A tryptophan on a loop, with prolines and a glutamine nearby, was the most distinctive residue of this site on an isochorismatase family protein from Brevundimonas sp. The structures and effects on binding that follow came from computation, so take them as informed estimates rather than measurements.

The target sequence was: MTQTPLEIDTSRTALVLVDLQNFTVALPTRPHTGAEVLERAARLAEACRAVGILVILVRVESGAVGLKPLLDQPAQVWDLPPGAHDFPEVLGPKASDVVVTKYNWGGFFGTDLDIQLRRRGIDTLIVGGLVTGIGVDTTVRQAHERGYNQIVLSDGCAGFTAEEHAYCLATIFPRLARLRTTDAALSELSDR

The starting design, a 64-residue minibinder, was: GKEEEYRREIRELEKKAEISKREIRRMKEEGELIDNIFMQEGILRLFREHLEKVKRKLEEYRRQ

Predicted starting complex, target first:
């Protein structure tokens, strides 16, 4: 399997990091830990900022009350400590970053993400974050429906289970995006 | 004072961590979605991290 160069146009590309917050990083994710995903994302974000790629930090407000579909599971109310929704300091936000708050699974639904991207002429997204089968997958599918070119970081996300993560990478994401490791994406940026 | 504030916070965090542990046990026994179990495990980890931070603050205060 030969991968072509990404040929990243820094003026038309944004890094979109989904829900890398203190509470999600604390989840026992697989196959990568939250700390590993965070470390990789923080390095890539710094490299992106250095070459003028827009960094967008998407956060979820997990306590927000909205539509609550009926399920075969009891409704959950989570008692999160203060600061649980904050970004870890190593990640940001930095002055050049855009922060997008979502209340649902996907980064585009009910948010200003699409507006932020379109007003800046962005047509290509590098996507990572937590968790692979929920926020990341939904965001990738929503971006696909909107015509964005996508690069998904195969080791820059992690799921509730290794099987969930592997399914997305093997079956879903290749239909919607190009897949690269974080180091491969970093290598493409190092010539700048 | 300040020492009693730290001790109160430690007691409250220990209670929250214990509640979280019981919830994890209940969720596993009742066969809840792994998402819910993992979410509660993450919450427990956050309370434990905060608890350790406050314990260090108390130790630092006592050394002054």
């Amino acid at each position: 399997m030969t991968q072509t160069p990404l040929e990243i146009d820094t003026s038309r590309t944004a890094l979109v990091l989904v829900d890398l917050q203190n509470f999600t990083v604390a989840l026992p994710t697989r196959p990568h830990t939250g700390a590993e995903v965070l470390e990789r994302a923080a390095r890539l974000a710094e490299a992106c900022r250095a070459v003028g790629i827009l960094v967008i930090l998407v956060r979820v407000e997990s306590g927000a009350v909205g539509l609550k579909p009926l399920l075969d599971q009891p409704a959950q109310v989570w008692d999160l400590p203060p600061g649980a929704h904050d970004f870890p300091e190593v990640l940001g936000p930095k002055a050049s970053d855009v922060v997008v708050t979502k209340y649902n699974w996907g980064g585009f639904f009910g948010t200003d993400l699409d507006i932020q991207l379109r007003r800046r002429g962005i047509d290509t997204l590098i996507v990572g974050g937590l968790v692979t089968g929920i926020g990341v997958d939904t965001t990738v599918r929503q971006a696909h429906e909107r015509g964005y070119n996508q690069i998904v970081l195969s080791d820059g996300c992690a799921g509730f289970t290794a099987e969930e993560h592997a399914y997305c990478l093997a079956t879903i994401f290749p239909r919607l995006a190009r897949l690269r490791t974080t180091d491969a994406a970093l290598s493409e940026l190092s010539d700048r | 004072g300040k020492e009693e504030e730290y001790r109160r916070e430690i007691r409250e965090l220990e209670k929250k961590a214990e509640i979280s542990k019981r919830e994890i046990r209940r969720m596993k026994e009742e066969g809840e979605l792994i998402d819910n179990i993992f979410m509660q495990e993450g919450i427990l980890r956050l309370f434990r991290e905060h608890l350790e931070k406050v314990k260090r603050k108390l130790e630092e205060y006592r050394r002054q």

That tryptophan was the target's W78. The binder's second helix lay along it and reached the target's F23, A26, P28, P81 and F160, while K16 on the first helix formed a salt bridge with the target's D79. Every change was made in the binder, and each mutant was built on the running best and compared with it.

The first mutant, I43->Q with R45->K, was computed to be unfavorable. I43 had rested against the target's W78 and L80. Glutamine kept L80 and hydrogen-bonded to the D79 backbone, but let go of W78. Lysine met the target's A26 just as arginine had, so the likelier cost was trading a hydrophobic contact for a polar one. We kept the starting design.

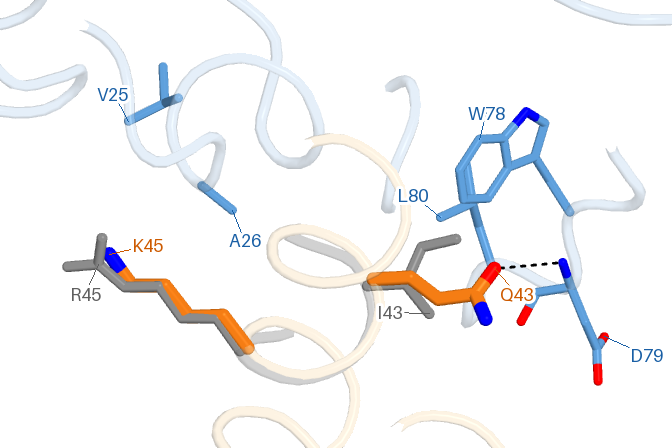
I43->Q and R45->K near the target's A26, W78, D79 and L80, with old side chains gray, new ones orange and target residues blue. In every panel, a dashed line is a polar contact in that particular model; the text counts only contacts that most of the models share.

Next came N36->D, E41->M and F47->Y, together expected to enhance affinity. Tyrosine retained phenylalanine's contact with the target's P81, and its hydroxyl allowed hydrogen bonds to the side chain and backbone of D79. D36 added a hydrogen bond to the target's Q76, and methionine offered P28 a greasier partner than glutamate. Any of these could have helped, even though the binder's D35 now sat near the like-charged E164 of the target. This became the running best.

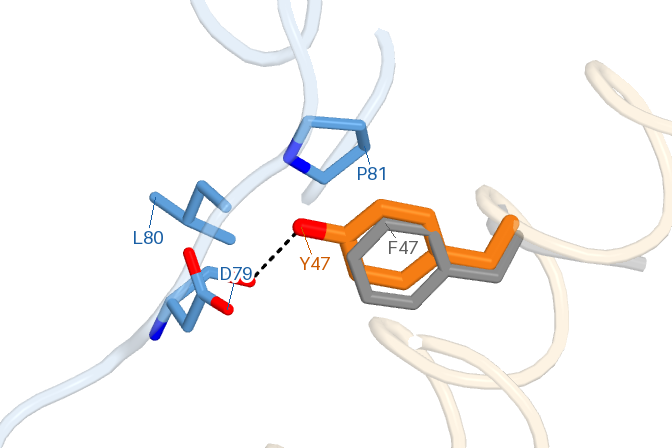
F47->Y beside the target's D79, L80 and P81.

Combining R45->L, L46->V and Y47->P was computed to be strongly unfavorable, and left no reliable bound structure to inspect. L46 had nestled among the target's N22, F23, A26, P81 and A84, and valine is shorter. Proline would remove the tyrosine's hydrogen bonds and could also kink the helix. We carried none of this forward.

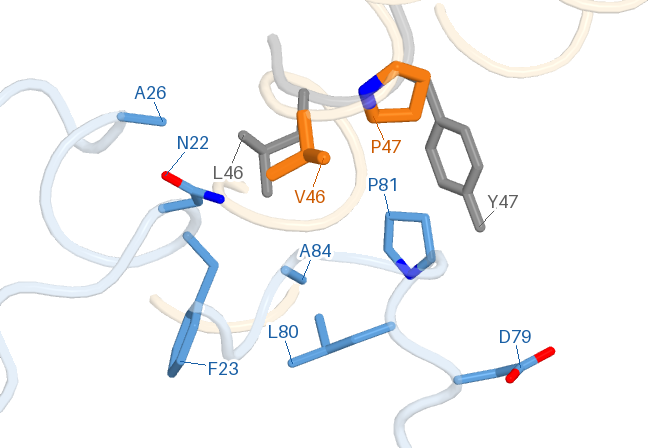
L46->V and Y47->P near the target's F23, A26, D79 and P81.

With M27->E, Q40->K and L46->V, affinity was expected to fall sharply, and again the binder could not be placed with confidence. M27 had only grazed the target, whereas Q40 had leaned on its W78. The recurrence of valine cast suspicion on position 46, though the new charges might also have hurt.

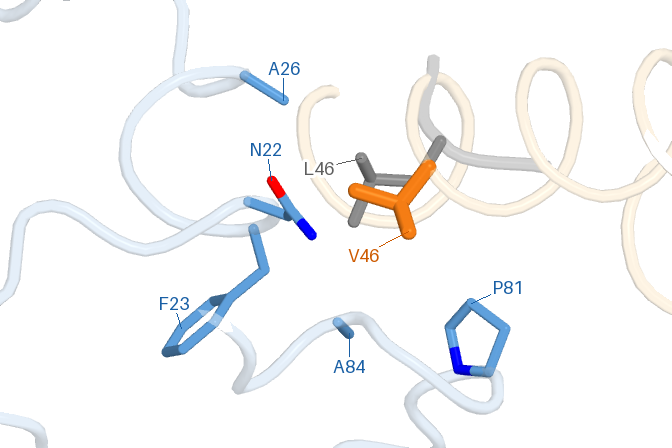
L46->V among the target's N22, F23, A26, P81 and A84.

The pair Q40->E and H50->F was computed to be unfavorable. Phenylalanine reached the target's P81, where histidine had made no steady contact, but glutamate nearly lost hold of W78. A charged group may have been a poorer neighbor for that ring than a neutral amide. The running best stayed.

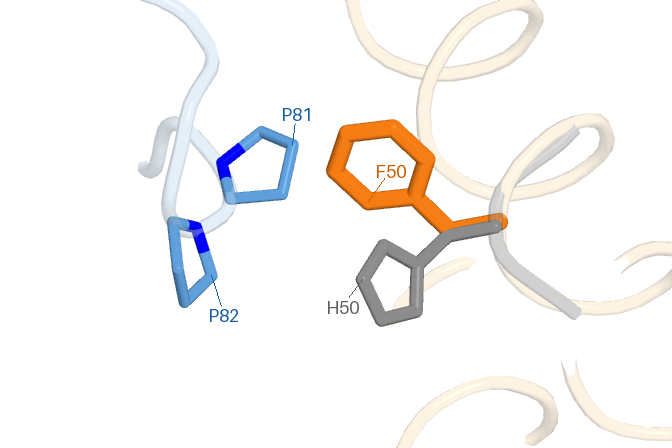
H50->F next to the target's P81 and P82.

I34->V together with F38->G was expected to enhance affinity. Valine settled against the target's T161, which isoleucine had only brushed. Glycine gave up most of phenylalanine's contact with P28 and F160, and the binder's L46 lost the target's N22. Perhaps shedding bulk let the helix sit more comfortably, but the contacts did not fully explain the gain, and neither change was tried alone. Both entered the running best.

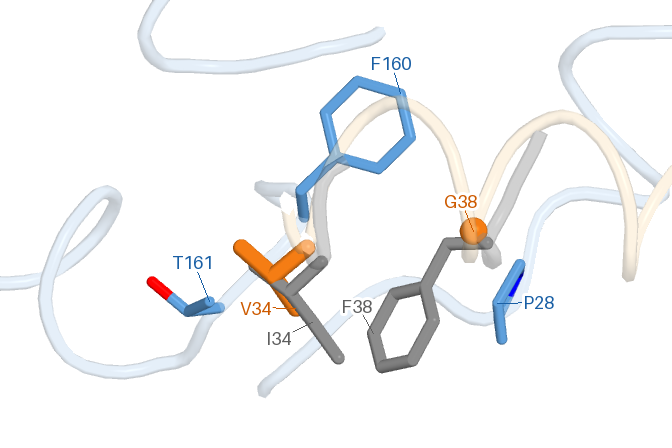
F38->G and I34->V near the target's P28, F160 and T161.

For I24->V, H50->F and L51->A, computed affinity was essentially unchanged. Positions 24 and 51 had no steady target contact before or after. H50 by now touched the target's P81, and phenylalanine added G83 to no evident benefit. We did not keep these changes, but they suggested that Q40->E had been the liability in the earlier pairing.

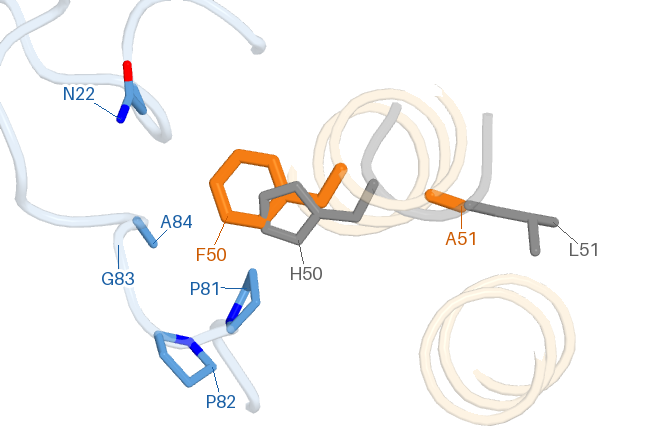
H50->F and L51->A, with the target's N22, P81, P82, G83 and A84.

L13->K with E32->M was computed to be neutral. Position 13 stayed clear of the target. In the binder's loop, methionine exchanged glutamate's hydrogen bond to the target's Q76 for a contact with P74, possibly an even trade. The running best stood.

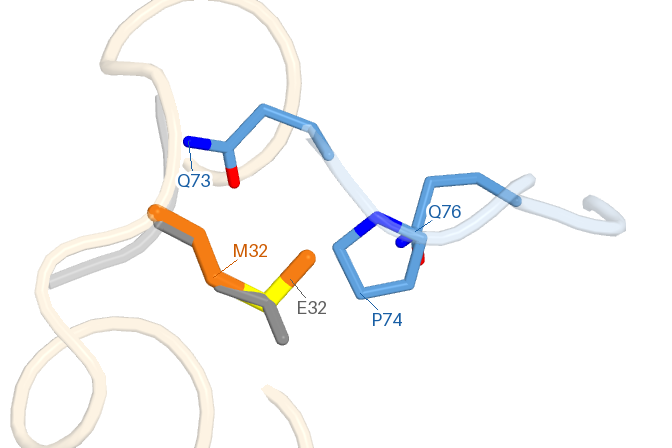
E32->M near the target's Q73, P74 and Q76.

The mutant carrying G38->A, M39->F and L46->W was expected to reduce affinity greatly. Alanine met the target's P28 and F160, while F39 kept F23 and W78, picked up L27 and F160, and lost L80. Tryptophan left F23 and A26 to lie against N22, P81, G83 and A84, and the binder's Y47 lost its hydrogen bond to the D79 side chain. I would infer that the added bulk disturbed a close fit, despite the new contacts.

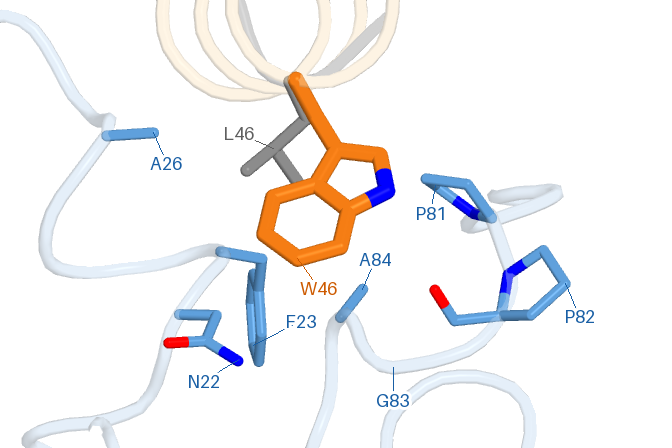
L46->W with the target's N22, F23, A26, P81, G83 and A84.

D36->I and Q40->E together were computed to be unfavorable. Isoleucine touched the target's Q76 and W78, as aspartate did in the running best, but E40 again slipped almost off W78. The binder's E32 also lost its hydrogen bond to Q76. The repulsive pairing of the binder's D35 with the target's E164 disappeared, evidently without making up the difference.

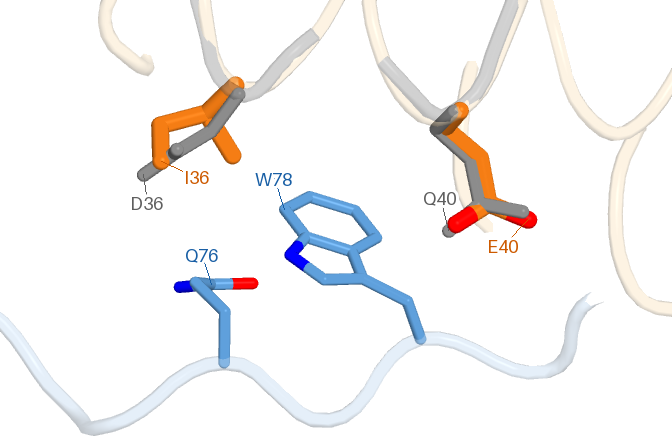
D36->I and Q40->E beside the target's Q76 and W78.

S20->A and E49->Q left the expected affinity about where it was. Neither position touched the target steadily in either form, which probably explained the indifference. We kept neither change.

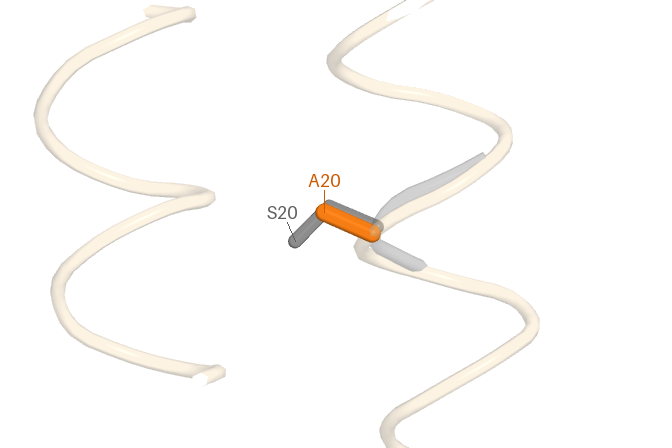
S20->A, with no target residue close enough to be drawn.

Bringing in D35->E, G38->Y and H50->Y was expected to reduce affinity. E35 stayed on the target's F160 and escaped the close approach to E164, and Y50 kept histidine's contact with P81. Y38 restored a ring against P28 and F160. These contacts looked harmless, but the result fitted the idea that position 38 preferred to be small. The running best remained.

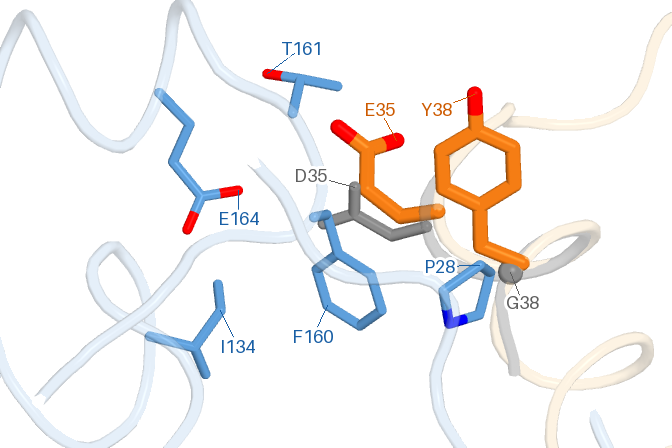
G38->Y and D35->E near the target's P28, I134, F160, T161 and E164.

E32->D, V34->L and G42->E were computed to be highly unfavorable, with no trustworthy complex emerging. G42 had skimmed the target's A26, L27 and P28, so there may have been no room for a charged side chain. Shortening the binder's link to Q76, or enlarging the residue against T161, could also have contributed.

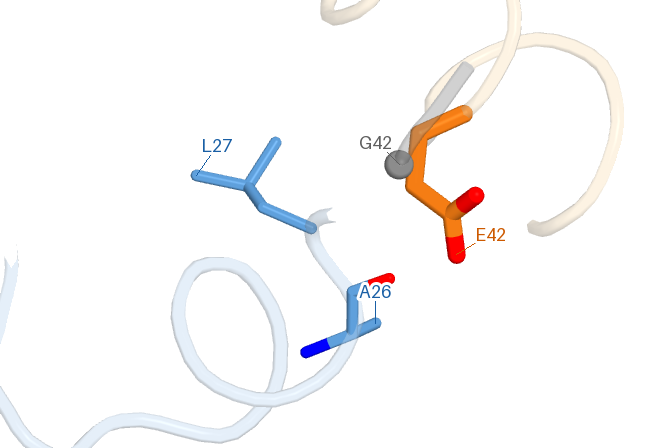
G42->E beside the target's A26 and L27.

K15->R with E32->M made no appreciable difference to computed affinity. Position 15 remained out of steady contact. Methionine again gave up the hydrogen bond to the target's Q76, this time only brushing that residue, while the binder's M27 gained W78 and L46 regained N22. That hydrogen bond thus seemed dispensable, though we retained E32.

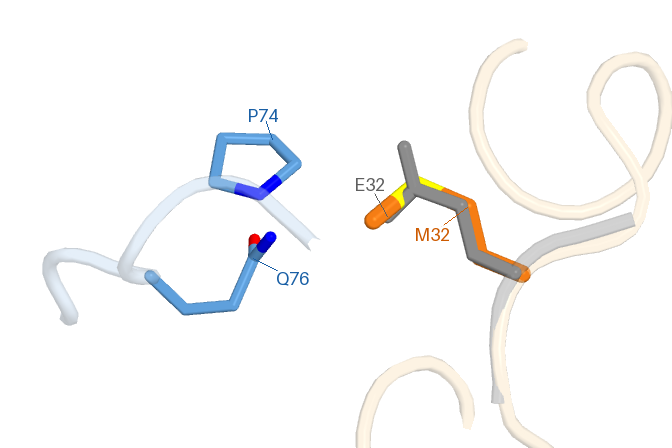
E32->M near the target's P74 and Q76.

M39->R, Q40->D and L46->I were expected to reduce affinity severely, and the binding arrangement became too uncertain to read. Arginine put a charge where methionine had sat among the target's F23, W78 and L80, and aspartate put another beside W78. Isoleucine, like valine, branches near the backbone and may have fitted leucine's place poorly. The blame could not be divided among them.

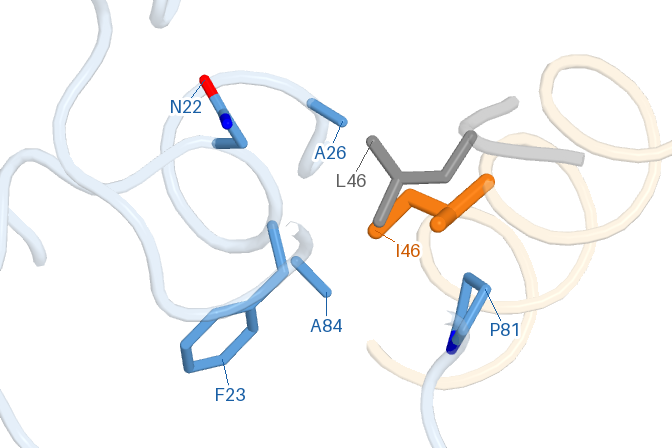
L46->I among the target's N22, F23, A26, P81 and A84.

The overall best therefore carried I34->V, N36->D, F38->G, E41->M and F47->Y. It was computed to be far more favorable than the start, with a confidently modelled interface.

Its sequence was: GKEEEYRREIRELEKKAEISKREIRRMKEEGELVDDIGMQMGILRLYREHLEKVKRKLEEYRRQ

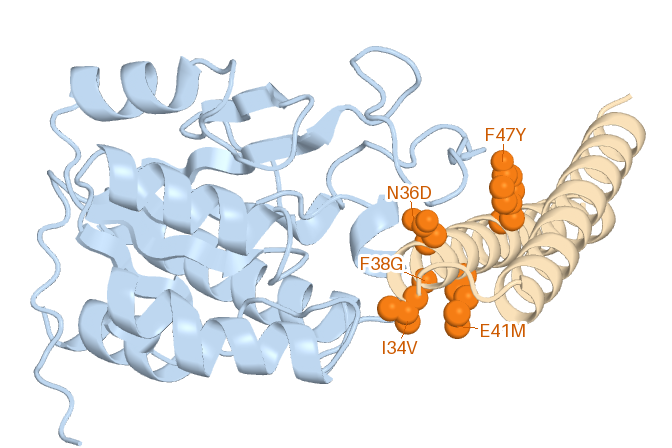
The final complex, with the target pale blue, the binder pale orange and side chains that differ from the start as orange spheres.

So what did this target want? The predictions favored a helix with a hydrophobic center: the binder's M39 and I43 against the target's W78 and L80, and L46 against F23, A26 and P81. Beside that center they favored a neutral Q40 on W78, and a tyrosine at 47 able to touch P81 while hydrogen-bonding to D79, which also paired with the binder's K16. The preferred design had V34 on the target's T161, D36 by Q76, M41 on P28, and glycines at 38 and 42, where the helix passed L27 and P28. Positions 32 and 50 appeared more forgiving, and changes away from the interface brought no predicted gain.

The things to avoid, on these predictions, were charge at 39, 40 or 42, a polar residue at 43, bulk at 38, proline within the binding helix, and valine, isoleucine or tryptophan in place of L46. Because the changes always came in groups, each of those preferences remained an inference.